User: The target is putative 2'-deoxynucleoside 5'-phosphate N-hydrolase 1: MKIYFAGSIRGGREDAALYQEIIDYLKNFGEVLTEHIGDPKLSHLGNDGESDAFIHNRDMEWLISSDIIVAEVTTVSMGVGYEIGRAVEMGKNVLCLFRPAKNKNLSAMIAGCPGVSLVEYAKPGDAKKAISAFLKGH

The starting design is a 93-residue minibinder: NKKLKKAKEKLEKFVEENIDKVDKENIEKIAQELLKKTLELAKELGISGSKAAFVFKFFMAGVGEGNPKEDLAELAKYLYSILEEDYEAKLAQ

The two are predicted to dock like this:
Amino acid sequence: MKIYFAGSIRGGREDAALYQEIIDYLKNFGEVLTEHIGDPKLSHLGNDGESDAFIHNRDMEWLISSDIIVAEVTTVSMGVGYEIGRAVEMGKNVLCLFRPAKNKNLSAMIAGCPGVSLVEYAKPGDAKKAISAFLKGH
Amino acid sequence: NKKLKKAKEKLEKFVEENIDKVDKENIEKIAQELLKKTLELAKELGISGSKAAFVFKFFMAGVGEGNPKEDLAELAKYLYSILEEDYEAKLAQ
Repeated sequence: MKIYFAGSIRGGREDAALYQEIIDYLKNFGEVLTEHIGDPKLSHLGNDGESDAFIHNRDMEWLISSDIIVAEVTTVSMGVGYEIGRAVEMGKNVLCLFRPAKNKNLSAMIAGCPGVSLVEYAKPGDAKKAISAFLKGH
Repeated sequence: NKKLKKAKEKLEKFVEENIDKVDKENIEKIAQELLKKTLELAKELGISGSKAAFVFKFFMAGVGEGNPKEDLAELAKYLYSILEEDYEAKLAQ
């Protein structure tokens, strides 16, 4: 099973630690193609010095080859939105994990999309339970 | 491909014409104009614009989280990549 994890890297160290914890849990179920997202040293630019075209093509190849997509959508960047939109358009199984907070509203495009399974969570353990339940159904 | 290169240049020109005026208040309107341009280019390339229009809605879920100038430039790149993918698929038929 190949898993594509999507998350906004603009949230800094706290988000990177959360993403790494989710990625580590996902590794119990398969290969995580985007495992580098949880590493704050690798950040938003990647570490291989490749052109924008190469990075885009690699990420699209990973997305196309993935069996499932798991997205953390508490803060949605345009890049994460793109990945979710492409995954839904391709007919992939998409799990979105949203941590509600004051003044945080998830776009109805994601929240109401029939191609997305949306689960709200408060603690990382709840997100892991949602992942386990989602993968048993897929 | 000469048609894809021209389409890319037209989207880049749109970004250049709007980059100085785009801000958090107008980014949604300018993005809609960019989508309209993208759909016109899809028609000129002989491909459907439906994928670009569909994915655009998910892009807009992330609008406002970052710098509007960066958002506009990224949106143009992503919309172009969809046109490129669909046009290359058309040529492979």

Where do they meet?

Model: Binder helices 3 and 4 lie against the target helix carrying M78, Y82, G85, R86 and E89. Target M109 and I110 flank the site, as do R10, D52 and H56. Every structure and binding verdict here comes from computation rather than measurement. Each candidate mutates the incumbent, the best binder so far, and is compared with it.

User: Binder F58, in helix 3, touches target G81, I84, G85, M109, I110 and C113. Does F58I lose or gain predicted affinity?

Model: It loses predicted affinity. The model cannot place this candidate reliably, so its contacts are unknown. Isoleucine may be too small to replace the ring.

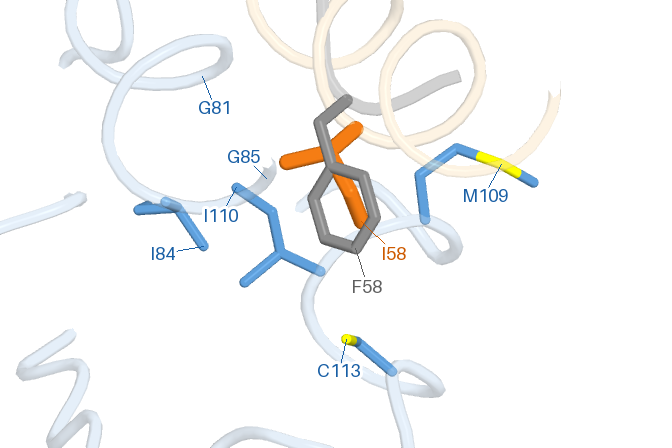
F58I is shown with the old side chain gray, the new one orange, and target G81, I84, G85, M109, I110 and C113 blue. Here and below, any dashes link polar atoms that lie close in one sampled model; the description keeps to bonds found in a majority of the models.

User: Binder S81, in helix 4, hydrogen-bonds to target H56 and Y82. Label S81Y as a predicted gain, loss or neutral change.

Model: A large predicted gain, making this the incumbent. Tyrosine lies against target A53 and H56 and hydrogen-bonds to the A53 backbone. Its ring probably covers surface that serine cannot reach.

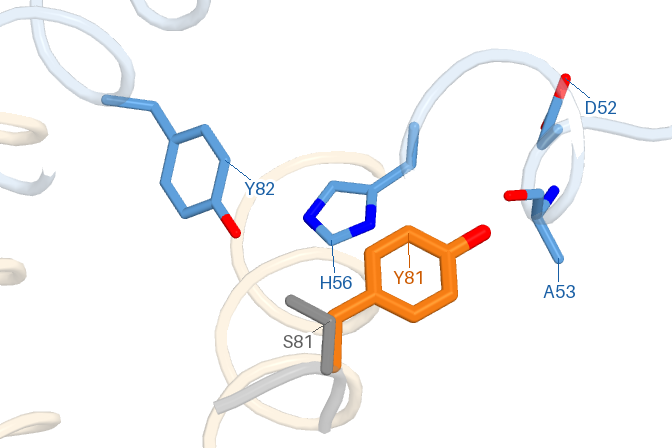
S81Y is shown with target D52, A53, H56 and Y82.

User: Back at the ring lying on target I84, G85 and I110, is F58D neutral?

Model: No, it is predicted to be highly detrimental. Aspartate keeps only target G85, probably sacrificing packing while putting a charge in nonpolar surroundings.

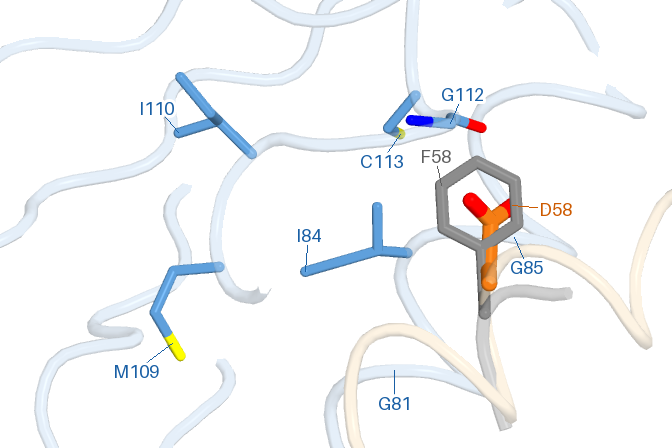
F58D is shown with target I84, G85, M109, I110 and C113.

User: Binder V55, in helix 3, rests on target Y82 and R86. What's V55Y likely to do to binding?

Model: It is expected to diminish it greatly. Tyrosine touches target G85 and hydrogen-bonds to R86 and E89, but binder K51 loses target E89 and binder F54 loses target V88. The large ring may displace its neighbours.

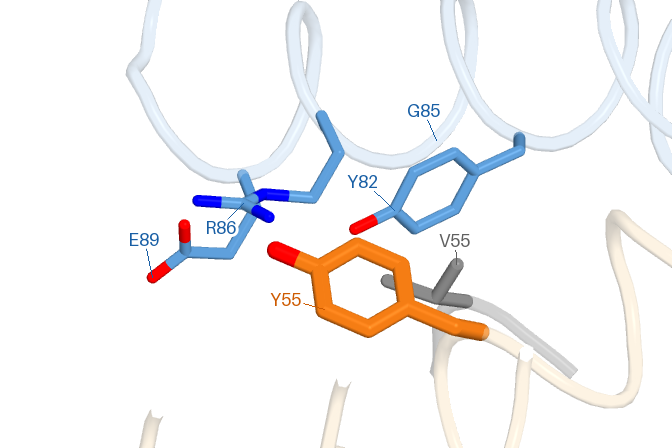
V55Y is shown with target Y82, G85, R86 and E89.

User: Binder F54, in helix 3, touches target V88 and E89, while binder Y81 covers target A53 and H56. Which direction does binding move with F54S plus Y81T?

Model: Sharply downward, in the prediction. Serine has no lasting contact, and threonine only grazes target H56, Y82 and R86. Losing either ring could be responsible.

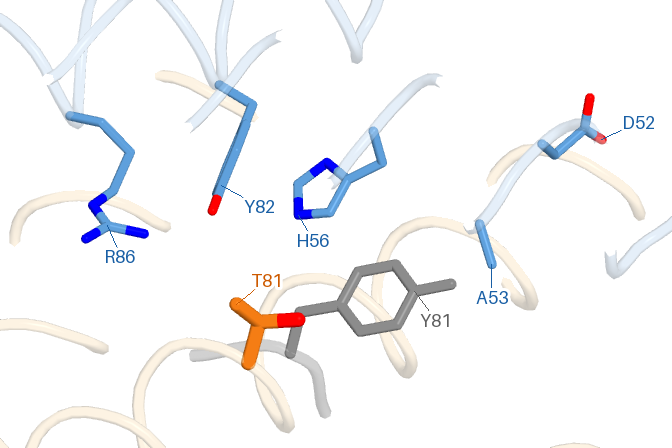
Y81T is shown with target A53, H56, Y82 and R86.

User: Binder loop residue V63 touches target M78, and binder E85, in helix 4, forms a salt bridge with target R86. Does V63L with E85T lose or gain affinity?

Model: It loses predicted affinity. Leucine keeps target M78, but threonine hardly reaches R86. The missing salt bridge is a plausible cause, though neither mutation is isolated.

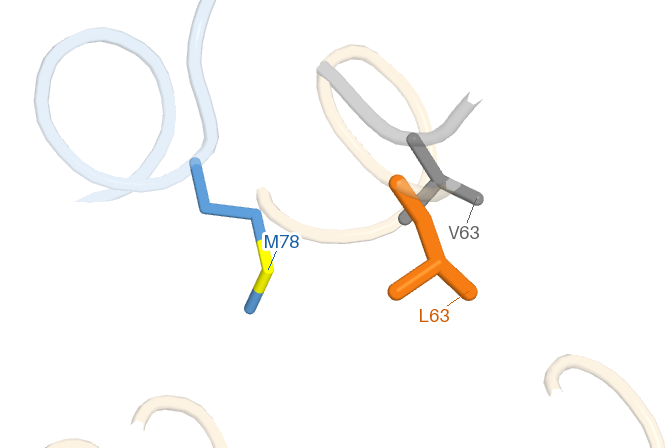
V63L is shown with target M78.

User: Binder loop residue E65 skims target R10, T75, V76 and K104; binder I82, in helix 4, meets target Y82. Is E65D plus I82F a gain, a loss or neutral?

Model: A large predicted loss. Aspartate makes no stable contact, while phenylalanine touches target Y82 and R86. These contacts do not readily explain the drop.

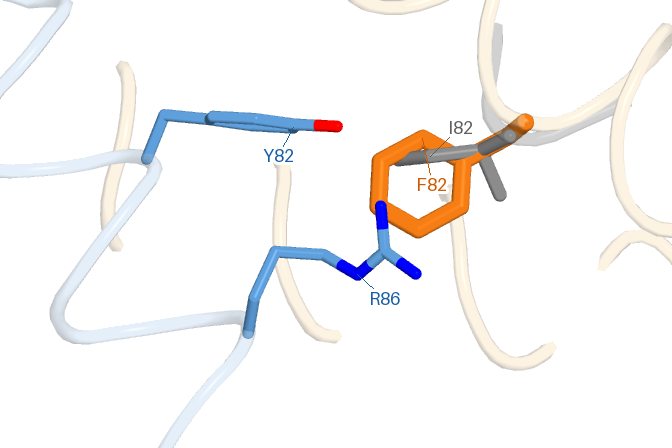
I82F is shown with target Y82 and R86.

User: Binder K57, in helix 3, leans on target M109. Is K57V neutral for binding?

Model: No, it is modelled as detrimental. Valine still touches target M109, but binder F58 loses that contact, and binder D71 loses a salt bridge to target R10. Branching near the backbone may unsettle this part of the helix.

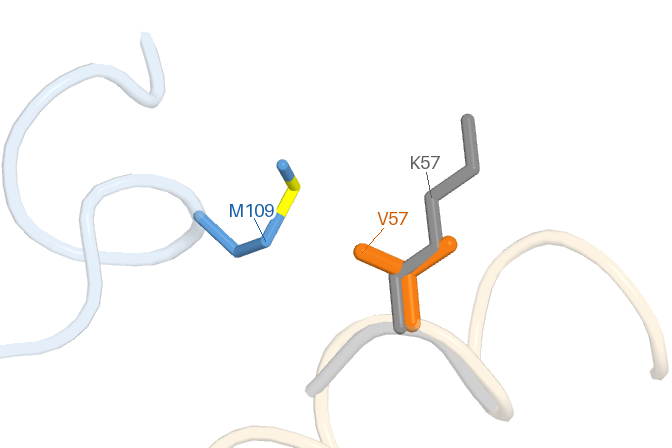
K57V is shown with target M109.

User: What's V55I likely to do, where valine touches target Y82 and R86?

Model: Likely nothing: predicted binding is about the same, so valine stays. Isoleucine keeps both partners, and its extra carbon apparently adds little.

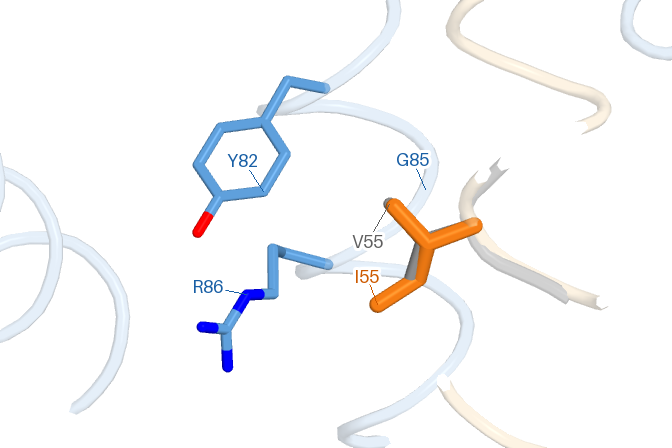
V55I is shown with target Y82, G85 and R86.

User: Binder L75, in helix 4, sits against target M78. Which way does binding move with L75M?

Model: Upward in the prediction, and L75M joins the incumbent. Methionine keeps target M78, which binder E74 and Y78 now also touch, though Y78 leaves target H56. A flexible, unbranched chain may let its neighbours settle around the target methionine.

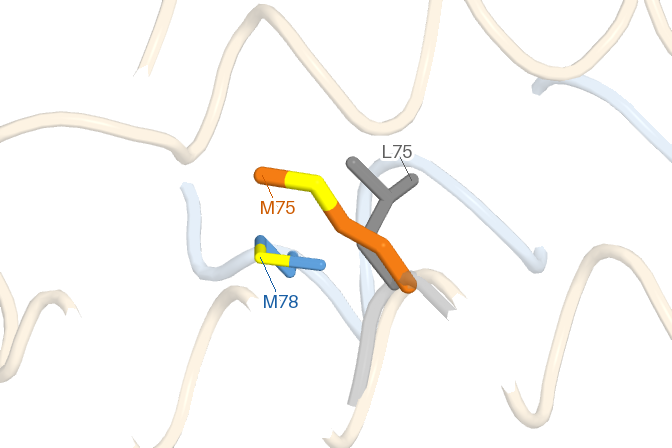
L75M is shown with target M78.

User: At that same contact with target M78, does M75F lose or gain affinity?

Model: It loses computed affinity. Phenylalanine still meets target M78, but binder Y78 shifts from that residue back to target H56. A rigid ring probably fits this cluster less well.

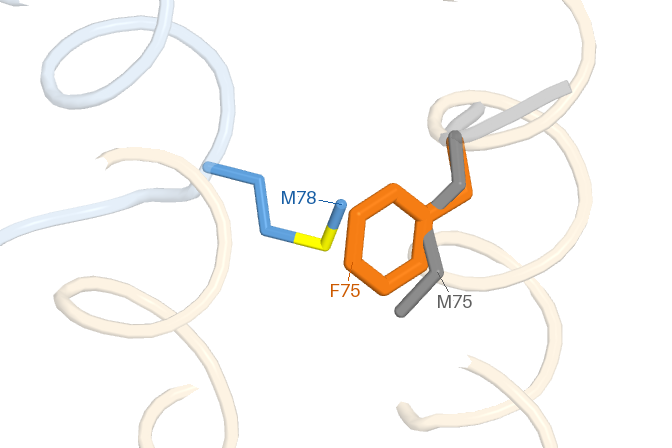
M75F is shown with target M78.

User: Binder F58 now touches target I84, G85, M109 and C113, and binder E85 pairs with target R86. Label F58W plus E85D as gain, loss or neutral.

Model: A predicted loss. Aspartate preserves the salt bridge. Tryptophan adds target G81, I110 and V116 but drops M109, and binder V63 loses target M78. The bigger ring or the shorter acid could strain the fit.

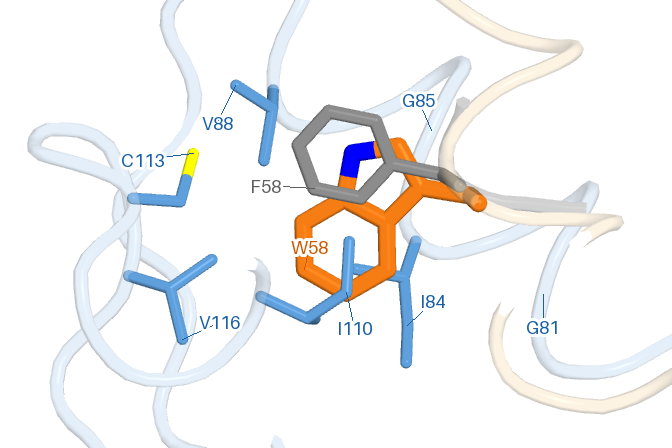
F58W is shown with target G81, I84, G85, I110, C113 and V116.

User: Binder F59, in helix 3, lies on target M78 and Y82, while binder E65 brushes target R10. Is F59R with E65N neutral?

Model: No, it is predicted to be strongly detrimental. Arginine keeps both partners, and asparagine makes backbone-mediated hydrogen bonds with target R10 and V76. However, binder V63, E74 and Y78 all lose target M78. Charge may disrupt that nonpolar cluster, though the mutations' effects cannot be separated.

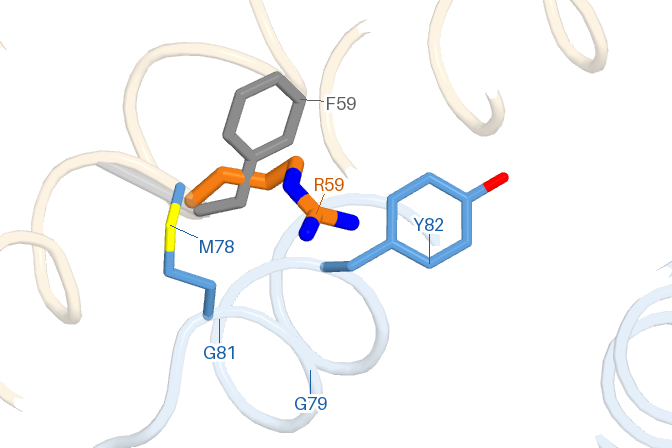
F59R is shown with target M78, G79, G81 and Y82.

User: With binder F54 on target V88 and E89, and binder F59 on target M78 and Y82, what's F54N plus F59M likely to do to binding?

Model: The pair is expected to enhance it, and both enter the incumbent. Asparagine hydrogen-bonds to target E89, methionine retains target M78 and Y82, and binder F58 gains target V88. A polar partner for the glutamate, more adaptable packing, or both may help.

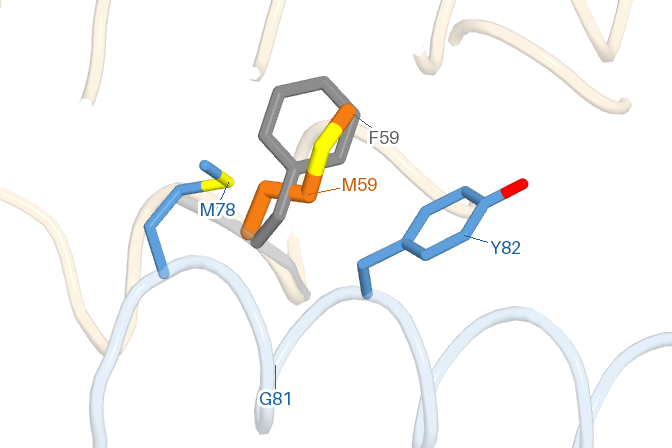
F59M is shown with target M78, G81 and Y82.

User: Binder G62, in helix 3, only grazes target V76, S77 and M78. Which direction does binding move with G62A?

Model: Nowhere; the prediction stays about flat, and glycine remains. Alanine packs against all three, but binder F58 loses target G81 and binder V63 loses target M78, perhaps cancelling the benefit.

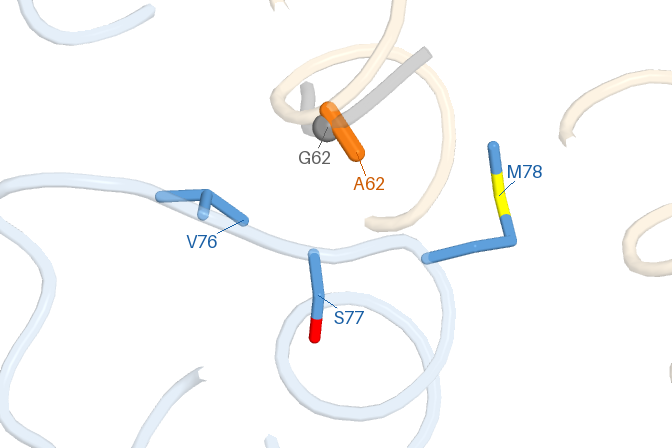
G62A is shown with target V76, S77 and M78.

User: Binder V55 now contacts target Y82, G85 and R86. Does V55H lose or gain affinity?

Model: Neither, by the prediction, so the incumbent stands. Histidine touches target R86 and hydrogen-bonds to E89, while binder N54 loses its own bond to that glutamate and binder F58 loses some packing. It looks like an even trade.

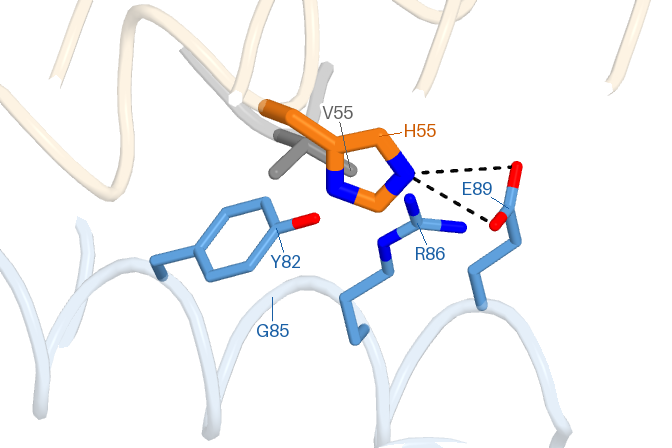
V55H is shown with target Y82, G85, R86 and E89.

User: Binder K57 still rests on target M109. Label K57S as gain, loss or neutral.

Model: Neutral in the model, and not carried forward. Serine keeps the contact, suggesting that lysine's length and charge are dispensable.

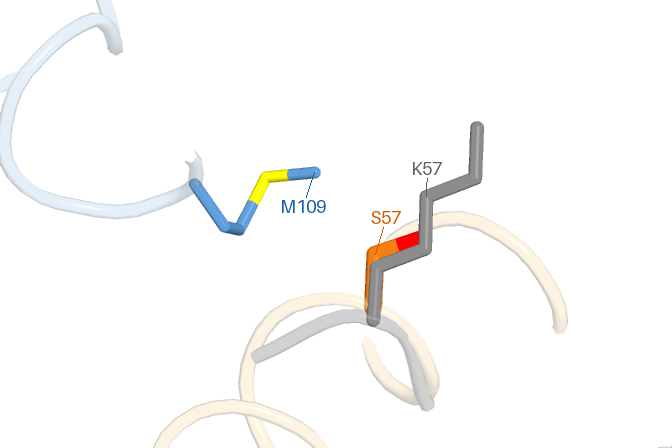
K57S is shown with target M109.

User: Binder G62 lightly touches target V76, S77 and M78, and binder E65 skims target T75 and V76. Is G62E plus E65S neutral?

Model: No, it is predicted to be detrimental. Glutamate hydrogen-bonds to the target S77 backbone and touches G81, while serine finds no steady partner. Binder F58 and V63 lose the same contacts as with the neutral G62A, so those losses alone do not explain it. The added charge at 62 or the loop mutation might.

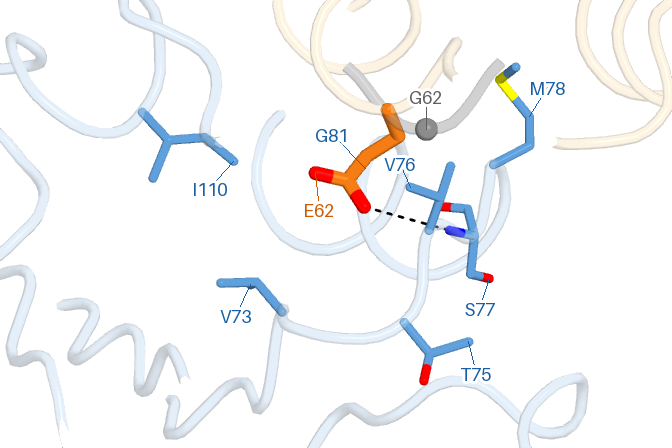
G62E is shown with target V76, S77, M78 and G81.

User: Binder V55 meets target Y82, G85 and R86, and binder M75 meets target M78. What's V55E with M75I likely to do to binding?

Model: It is expected to diminish it. Glutamate hydrogen-bonds to the target R86 backbone but leaves Y82, while isoleucine keeps target M78. Binder N54 loses its hydrogen bond, and binder F58 loses target G81 and V88. Either the new charge or the branching could disturb the packing.

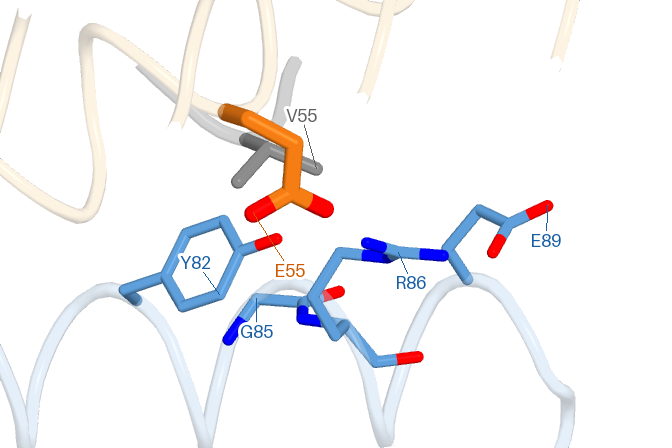
V55E is shown with target Y82, G85, R86 and E89.

User: Which candidate is best overall?

Model: The one carrying F54N, F59M, L75M and S81Y, with a confidently modelled interface and far better predicted binding than the start: NKKLKKAKEKLEKFVEENIDKVDKENIEKIAQELLKKTLELAKELGISGSKAANVFKFMMAGVGEGNPKEDLAEMAKYLYYILEEDYEAKLAQ

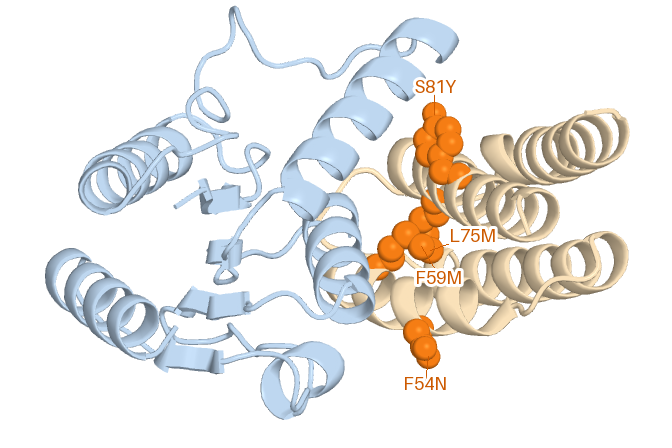
The final complex is shown with the target pale blue, the binder pale orange, and the side chains of F54N, F59M, L75M and S81Y as orange spheres.

User: What does this target want from a binder?

Model: The predictions favor phenylalanine at binder 58 for the nonpolar patch around target I84, G85 and I110, tyrosine at binder 81 against target A53 and H56, and flexible methionine at binder 75 beside target M78. Binder N54, bonding to target E89, and binder M59, on target M78 and Y82, are supported only as a pair. Binder 55 suits valine and tolerates isoleucine or histidine. The best candidate also has salt bridges from binder D71, K77 and E85 to target R10, D52 and R86, respectively.

On the binder, the predictions disfavor isoleucine or aspartate at 58, tyrosine at 55, valine at 57 and phenylalanine at 75. Charges at 55, 59 or 62, a ring at 82 and shorter side chains at 85 also look risky, though each appears only alongside another mutation. Overall, they favor preserving the nonpolar packing over adding hydrogen bonds at its expense.